# Reviewing a Nanobody Interface on a Bacterial Methylated-DNA–Cysteine S-Methyltransferase

The target is methylated-DNA–[protein]-cysteine S-methyltransferase from Solidesulfovibrio, a protein of a family that repairs alkylated DNA. The binder covers a surface with three kinds of ground: a greasy area of Leu8, Trp23, Thr45, Pro46 and Ala47; a glycine-rich loop, Gly24 to Gly26, with exposed backbone; and a loop from Asp65 to Pro70 that carries acidic Asp65 and Glu68. Arg74 adds positive charge at one edge.

Every structure and every effect on binding described here was computed; nothing was measured in a laboratory.

Target sequence: MSSPSPTLSEMCVAKPLALGIEWGGGEVLKLRLMWSEGQEPSLATPAGEALQAALGRYVAGKEPDWPELPLSWRGVSDFSRQVLNALTRVPLGQKVSYGWLAARVGRPKAARAVGRVMAANPFPLLIPCHRVVGSSGALVGFGPGVDMKKYLLQREGA

The binder is a nanobody, numbered sequentially along the chain shown.

Starting binder: QVQLQESGGGSVQPGGSLTLSCAASGYTSSIFMQGWFRQAPGKENEGVAAIFIATGITTYADSVKGRFTISRDNAKDTVYLRMNSLKPEDTAIYYCASVGPGRRPGPSGKYWGQGTQVTVSS

Here is the predicted structure of the unmutated complex.
Amino acid sequence: MSSPSPTLSEMCVAKPLALGIEWGGGEVLKLRLMWSEGQEPSLATPAGEALQAALGRYVAGKEPDWPELPLSWRGVSDFSRQVLNALTRVPLGQKVSYGWLAARVGRPKAARAVGRVMAANPFPLLIPCHRVVGSSGALVGFGPGVDMKKYLLQREGA
Amino acid sequence: QVQLQESGGGSVQPGGSLTLSCAASGYTSSIFMQGWFRQAPGKENEGVAAIFIATGITTYADSVKGRFTISRDNAKDTVYLRMNSLKPEDTAIYYCASVGPGRRPGPSGKYWGQGTQVTVSS
Repeated sequence: MSSPSPTLSEMCVAKPLALGIEWGGGEVLKLRLMWSEGQEPSLATPAGEALQAALGRYVAGKEPDWPELPLSWRGVSDFSRQVLNALTRVPLGQKVSYGWLAARVGRPKAARAVGRVMAANPFPLLIPCHRVVGSSGALVGFGPGVDMKKYLLQREGA
Repeated sequence: QVQLQESGGGSVQPGGSLTLSCAASGYTSSIFMQGWFRQAPGKENEGVAAIFIATGITTYADSVKGRFTISRDNAKDTVYLRMNSLKPEDTAIYYCASVGPGRRPGPSGKYWGQGTQVTVSS
């Protein structure tokens, strides 16, 4: 067992979703979005409790009002961070294309690179990479999987 | 309101040690985490170490695991960061931080000290 440097993990559950929180150094390193297939809730911080409540509102079809969490941006390139920040402004119920998002950050020819940013998004759901779709509406480039992306878009009326 | 006062920064050679301290005062009963963040020139702020008050659980950035130790004196609302085996890449302004349960962890839920410089150079 690793000695005095434990990672704190929390698990939010609001059927059919589960959302894992990985903490390091007082920051959220990663969110893990998944289907709730037997995970038990495991909450240890008020921030985790706030995220649990927001997830509950989300699956109930209400505005989630996601808490602002101390997210870690270490290891995230300037380009990726610009793309992810721009994405936070895409509202619930809307979709954008990879090309639109690339143009939004001043790199209109970088749609493929935007796709890689979406696949590697460390904070799915909170940063809504599921709202980025192909120009034909195709559902690709989502780390938690296409079925999850479809569910989330349907939840949001998109 | 929460006030944070850091101390213990300074200059050391690679391999050296420093201990930082941070005293919290004011309305501290709502804080759920205290910790240390750092910002090197031209770099983004990085969480270094934190302790969750209710459980005593500690977390560390991978870059400092095994070298840095965070501890807390609960009676004094004071956290310490013992830094051993310091490297040039540890050079940064170190900020004490506390985070309380706001609706959002924004300015109302997070408090910073003024920062203390740690310099590691040969």

In the starting model, the binder's Phe32 (CDR1) lies against the target's Pro46 and Ala47, and Phe52 (CDR2) against Leu8, Trp23 and Thr45. Thr59 (CDR2) reaches the glycine loop, Arg104 (CDR3) forms a salt bridge with Asp65, and framework Glu46 forms one with Arg74. Below, replaced residues are always the binder's, and the residues they touch are the target's. The reference is the best design so far.

## Pro107Phe

Pro107 sits in CDR3 and has no steady contact with the target in the starting design. The replacement swaps a compact ring for a large aromatic one.

The variant is predicted to bind worse, and the reference stays. Phe107 has no reliably modelled position, so the contacts do not explain the result.

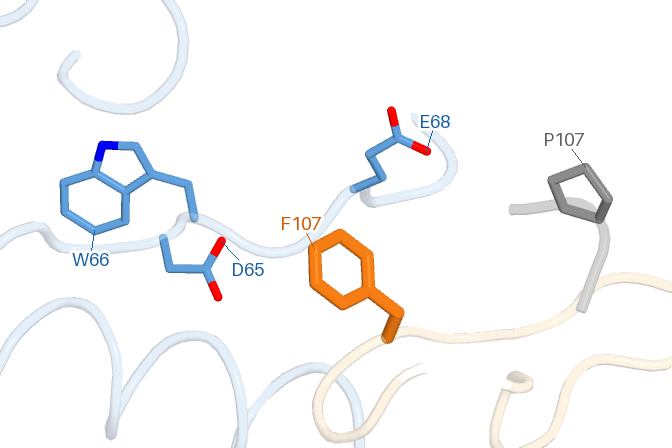
Pro107Phe near the target's Asp65, Trp66 and Glu68, with the old side chain gray, the new one orange and the target's residues blue. Dashes in these pictures mark polar contacts in a single prediction; only those that persist from model to model count as bonds in the text.

## Phe32Tyr, Arg104Lys, Pro105Met and Gly106Asp

Phe32 covers Pro46 and Ala47, and Arg104 holds its salt bridge with Asp65. Pro105 and Gly106, also in CDR3, make only slight contact with Pro67 and Glu68 respectively.

The variant comes out level with the reference in the prediction and is not carried forward. The binder shifts, none of the four new residues keeps a steady contact, and Thr59 loses its side-chain hydrogen bond to the backbone of Gly25. Why these losses carry no predicted cost is not clear from the contacts.

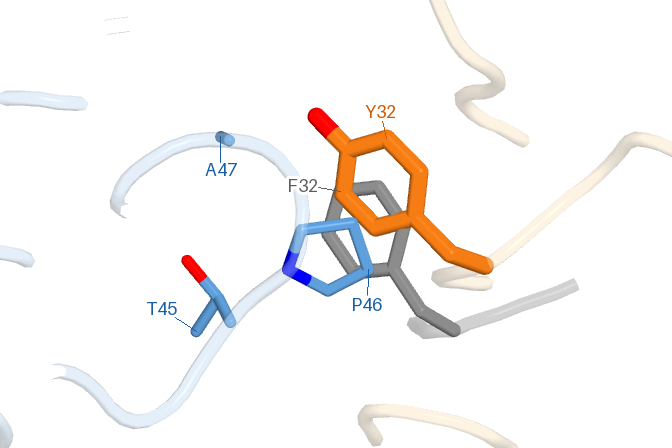
Phe32Tyr beside the target's Thr45, Pro46 and Ala47.

## Phe52Ser

Phe52, in CDR2, rests on Leu8, Trp23 and Thr45. Serine is small and polar.

This variant scores below the reference, which remains in place. Ser52 cannot be placed with confidence. The likely reason is that serine offers too little greasy surface to replace the aromatic ring.

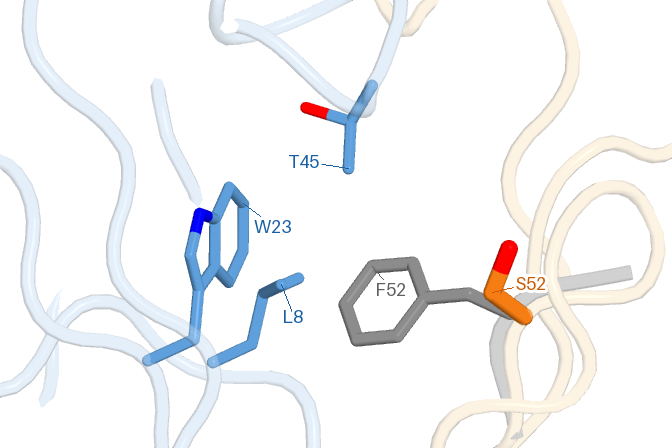
Phe52Ser beside the target's Leu8, Trp23 and Thr45.

## Ser108Lys and Gly109Tyr

Both residues are in CDR3, and neither Ser108 nor Gly109 steadily touches the target.

The pair is predicted to boost binding by a large margin and becomes the reference. Tyr109 packs against Gly26 and Pro70, and its side chain hydrogen-bonds to the backbone of Gly26. Lys108 grazes Glu68. The binder also shifts: Tyr60 gains a backbone-to-backbone hydrogen bond with Gly25, while Phe52 leaves Leu8. Tyrosine probably helps by supplying a ring and a hydroxyl where glycine has no side chain, though the two replacements are not tested apart.

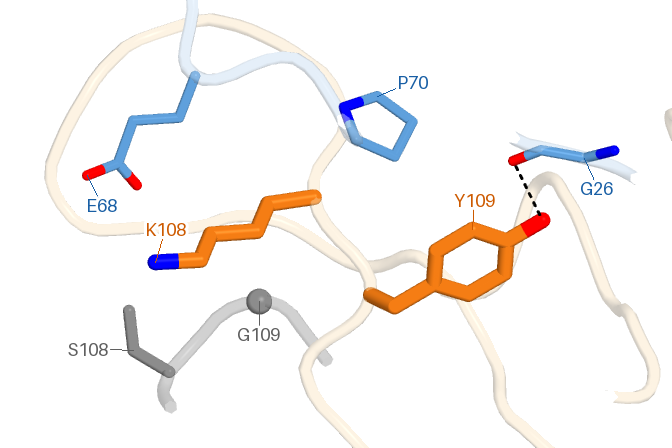
Ser108Lys and Gly109Tyr near the target's Gly26, Glu68 and Pro70.

## Phe52His and Thr59Ile

In the new reference, Phe52 packs on Trp23, Thr45 and Pro46. Thr59, also in CDR2, uses its side chain to hydrogen-bond to the backbone of Gly25.

The variant is predicted to bind far worse, so the reference is kept. Neither new residue has a dependable position. Histidine is more polar than phenylalanine, and isoleucine cannot make threonine's side-chain hydrogen bond; either change could contribute.

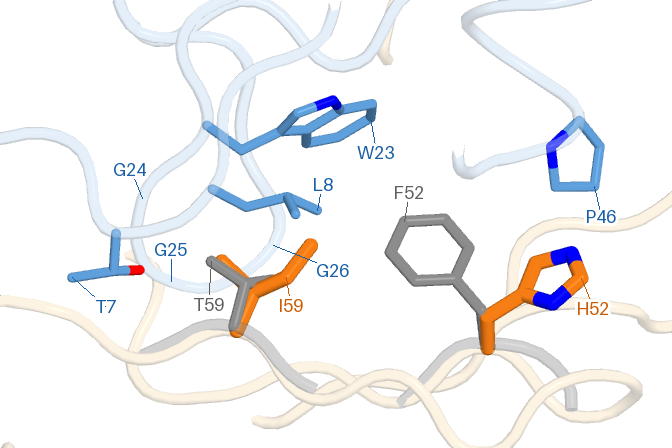
Phe52His and Thr59Ile near the target's Thr7, Leu8, Trp23, Gly24, Gly25, Gly26 and Pro46.

## Thr55Ser and Tyr109Phe

Thr55, in CDR2, has no steady target contact. Tyr109 packs on Gly26 and Pro70 and hydrogen-bonds through its side chain to the backbone of Gly26.

In the prediction this variant falls far behind, and the reference does not change. The model gives no trustworthy placement for either residue. Phenylalanine keeps the ring but lacks the hydroxyl, so losing that hydrogen bond is a plausible cause, although Thr55Ser is changed alongside it.

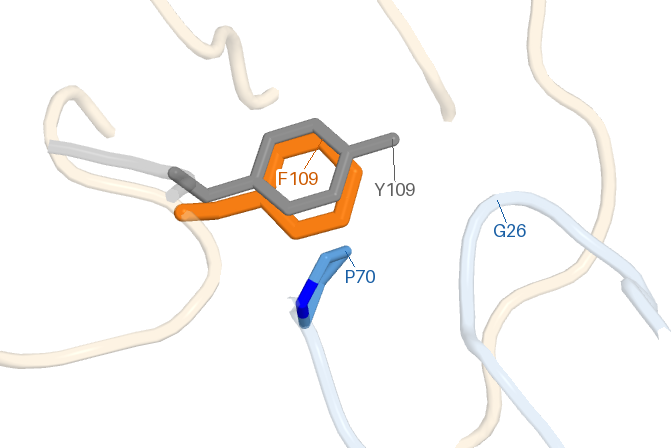
Tyr109Phe beside the target's Gly26 and Pro70.

## Ala50Asn and Phe52Pro

Ala50, in CDR2, lightly meets Gly26. Phe52 still packs on Trp23, Thr45 and Pro46.

Together these replacements are predicted to impair binding severely, and the reference stands. Neither position is modelled confidently. Proline has no aromatic ring to cover the greasy patch, while asparagine adds size and polarity beside the glycine loop; the pair leaves their shares unresolved.

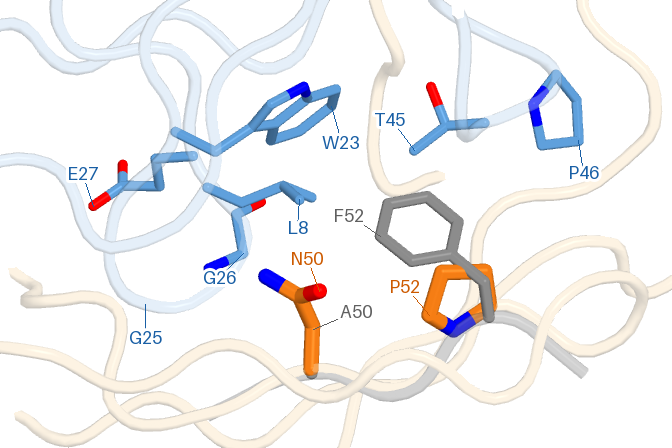
Ala50Asn and Phe52Pro near the target's Leu8, Trp23, Gly25, Gly26, Glu27, Thr45 and Pro46.

## Phe32His and Thr55Ser

Since the binder shifted, Phe32 no longer has a steady target contact, and Thr55 has none either.

The variant comes out ahead in the prediction and is carried forward. His32 and Ser55 also lack steady contacts, so the interface does not show where the gain comes from.

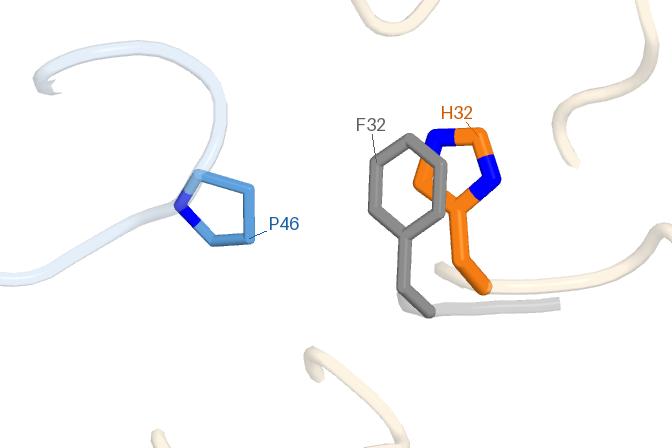
Phe32His near the target's Pro46.

## Pro107Phe on the Current Reference

In this reference, Pro107 packs on Ala47, a contact absent from the starting design. The replacement is made alone.

It is predicted to improve binding, and the variant becomes the reference. Phe107 packs on Pro46, Ala47, Ala50 and Pro67, and its backbone hydrogen-bonds with that of Glu68. The larger aromatic side chain probably covers more greasy surface. The same replacement scores below the starting design, so its value seems to depend on the surrounding interface.

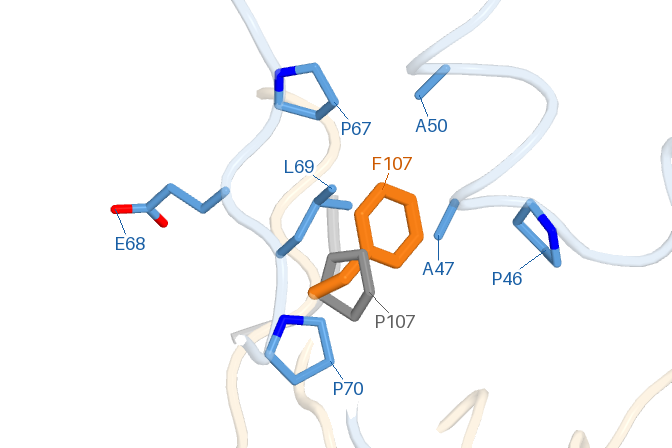
Pro107Phe near the target's Pro46, Ala47, Ala50, Pro67, Glu68, Leu69 and Pro70.

## Pro105Phe and Tyr109Gln

Pro105 only skims Pro67 and Glu68. Tyr109 retains its packing on Gly26 and Pro70 and its side-chain hydrogen bond to the backbone of Gly26.

The variant scores far below the reference and is set aside. Both new side chains lack a confident position. Glutamine can still hydrogen-bond but has no aromatic ring, which may matter here; the effect of Phe105 cannot be separated.

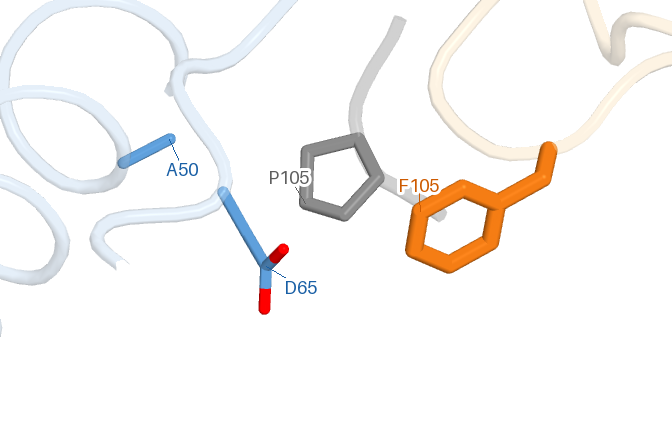
Pro105Phe near the target's Ala50 and Asp65.

## Ile57Met, Thr59Leu, Arg104Leu and Gly106Tyr

Ile57, in CDR2, packs on Leu8 and Ala44. Thr59 packs on Leu8 and bonds through its side chain to the backbone of Gly25. In CDR3, Arg104 holds its salt bridge with Asp65, and Gly106 barely meets Glu68.

The group is predicted to bind better and is carried forward. Met57 keeps Leu8, Leu59 packs on Leu8, Trp23 and Gly26, Leu104 packs on Asp65, and Tyr106 packs on Glu68. Elsewhere, Met33 gains Gly26, Val48 gains a backbone-to-backbone hydrogen bond with Gly25, and Phe52 trades Trp23 for Pro46; Tyr60 loses its backbone bond with Gly25. Added greasy contact may outweigh the lost polar bonds, but no single replacement can be credited.

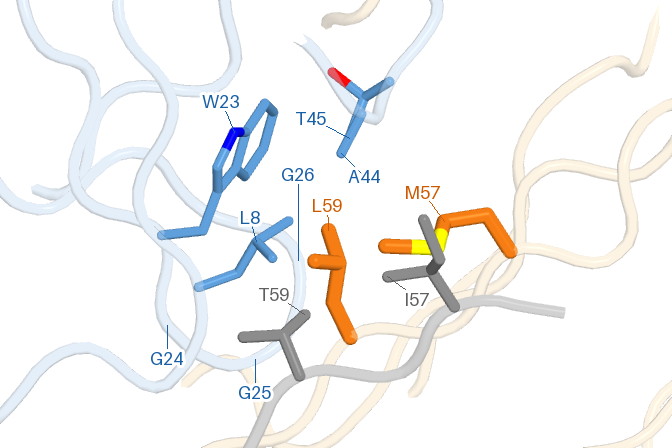
Ile57Met and Thr59Leu near the target's Leu8, Trp23, Gly24, Gly25, Gly26, Ala44 and Thr45.

## Ala50Val, Leu59Met, Tyr106Phe and Phe107Tyr

Ala50 lightly touches Gly25 and Gly26, Leu59 packs on Leu8, Trp23 and Gly26, and Tyr106 packs on Glu68. Phe107 packs on Pro46, Ala47 and Leu69, with a backbone-to-backbone hydrogen bond to Glu68.

Predicted binding is far worse, and the reference holds. The binder shifts. Val50 packs on Gly26, Met59 loses Gly26, and Phe106 only brushes Asn85 and Arg89. Tyr107 leaves Pro46 and Ala47 for Pro67, Glu68 and Leu69, with a side-chain hydrogen bond to the backbone of Trp66 and a backbone-to-backbone one with Leu71. His32 gains packing and a hydrogen bond with Glu68; Met33 exchanges Gly26 for Trp23; Glu44 loses its packing on Arg74 and its side-chain bond to the backbone of Gly75. With gains and losses mixed, the contacts do not settle the cause.

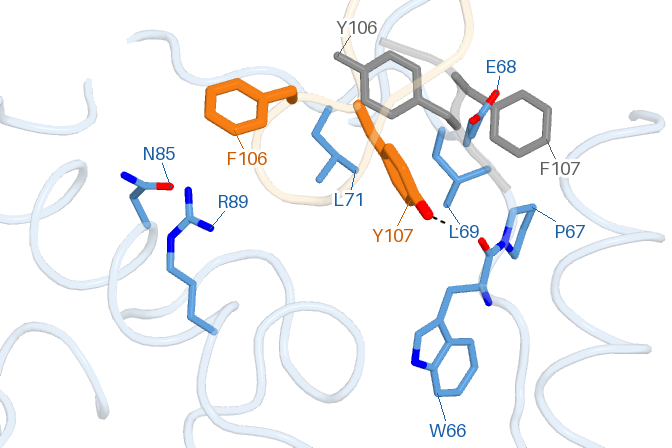
Tyr106Phe and Phe107Tyr near the target's Trp66, Pro67, Glu68, Leu69, Leu71, Asn85 and Arg89.

## Phe52Lys and Tyr109Arg

Phe52 packs on Thr45 and Pro46; Tyr109 has its familiar packing on Gly26 and Pro70 and its bond to the Gly26 backbone.

This double variant is predicted to diminish binding greatly and is not adopted. Neither new side chain settles into a credible position. Both replacements exchange an aromatic ring for a charged chain, a likely poor match for these contacts.

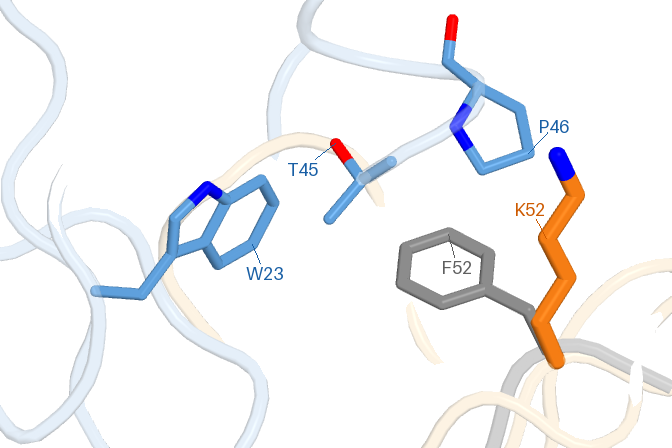
Phe52Lys near the target's Trp23, Thr45 and Pro46.

## Ala50Phe, Phe52Tyr, Phe107Met and Tyr109Arg

The reference contacts are unchanged: Ala50 lightly on Gly25 and Gly26, Phe52 on Thr45 and Pro46, Phe107 on Pro46, Ala47 and Leu69 with its backbone bond to Glu68, and Tyr109 on Gly26 and Pro70 with its bond to the Gly26 backbone.

The variant comes out far behind in the prediction, leaving the reference in place. None of the four has a confident pose. Extra bulk at 50 and lost aromatic rings at 107 and 109 may all contribute, but the test cannot divide the blame.

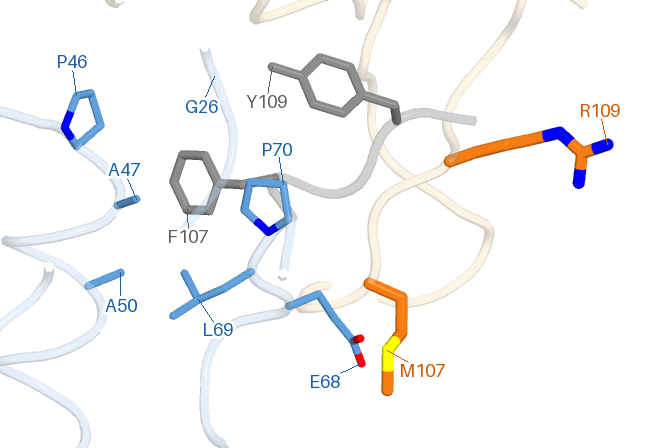
Phe107Met and Tyr109Arg near the target's Gly26, Pro46, Ala47, Ala50, Glu68, Leu69 and Pro70.

## Pro105Asn, Tyr106Phe, Lys108Ser and Tyr109Ser

Pro105 now packs on the target's Ala50 and shares a backbone-to-backbone hydrogen bond with Glu68. Tyr106 packs on Glu68, Lys108 on Glu68 and Leu69, and Tyr109 on Gly26 and Pro70, with its side chain bonded to the Gly26 backbone.

Predicted binding drops sharply, and the reference stays. The new residues have no dependable positions. Serine lacks both lysine's positive charge and tyrosine's ring, a reasonable but unisolated explanation.

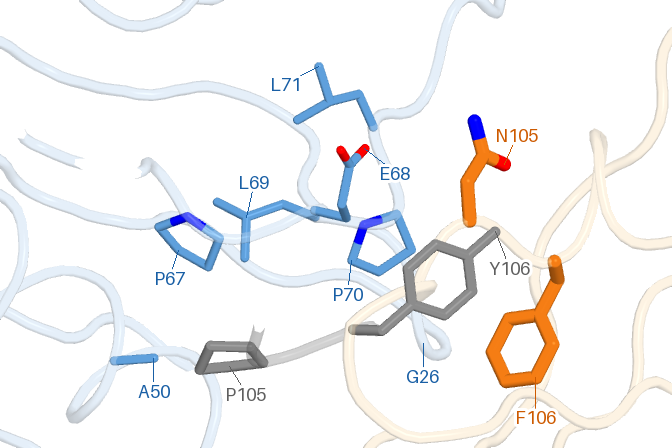
Pro105Asn and Tyr106Phe near the target's Gly26, Ala50, Pro67, Glu68, Leu69, Pro70 and Leu71.

## Phe52Met and Tyr106Glu

Phe52 packs on Thr45 and Pro46, and Tyr106 on Glu68.

The variant is predicted to bind worse and is not carried forward. Met52 keeps Thr45 but loses Pro46, while Glu106 places a negative charge near Glu68. Tyr60 regains its backbone bond with Gly25, but Met33 loses Gly26 and Val48 its backbone bond with Gly25. Repulsion between the two acids is a likely contributor, though not an isolated one.

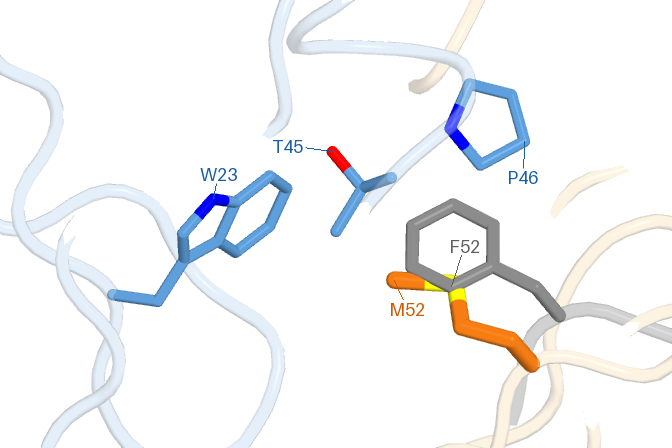
Phe52Met near the target's Trp23, Thr45 and Pro46.

## The Overall Best Design

The best design is the variant that introduces Met57, Leu59, Leu104 and Tyr106, built on the earlier gains at 32, 55, 107, 108 and 109. It is predicted to bind far better than the starting design.

Final binder: QVQLQESGGGSVQPGGSLTLSCAASGYTSSIHMQGWFRQAPGKENEGVAAIFIASGMTLYADSVKGRFTISRDNAKDTVYLRMNSLKPEDTAIYYCASVGPGRLPYFKYKYWGQGTQVTVSS

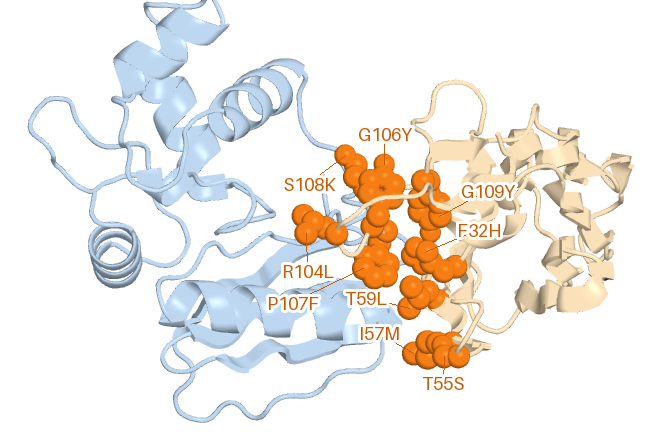
The whole final complex, with the target pale blue, the binder pale orange and the side chains that differ from the start shown as orange spheres.

## What This Target Wants from a Binder

The predictions favor an aromatic anchor at each end of the contact. At 52, phenylalanine suits the Thr45 and Pro46 patch: serine alone is predicted to be worse, and histidine, proline, lysine, tyrosine and methionine all appear in losing combinations. At 109, tyrosine pairs packing on Gly26 and Pro70 with a hydrogen bond to the Gly26 backbone. Phenylalanine, glutamine, arginine and serine all accompany large predicted losses there, though never as single replacements.

Position 107 favors phenylalanine over Pro46, Ala47 and Leu69, but only once the rest of the interface accommodates it. Position 59 can use a greasy side chain; leucine belongs to a winning group, while isoleucine and methionine belong to losing ones. Alanine at 50 looks worth keeping, since every larger replacement there comes with a large predicted loss, always in company.

Near Glu68, the predictions lean toward lysine at 108 and tyrosine at 106, and advise caution with added acids. The salt bridge from 104 to Asp65 appears dispensable, since leucine there is part of a winning group. Position 32 tolerates change. In the framework, Glu44 and Glu46 meet the positive charge of Arg74, and Glu44 also pairs with Arg81; neither is varied, so keeping them is the cautious choice.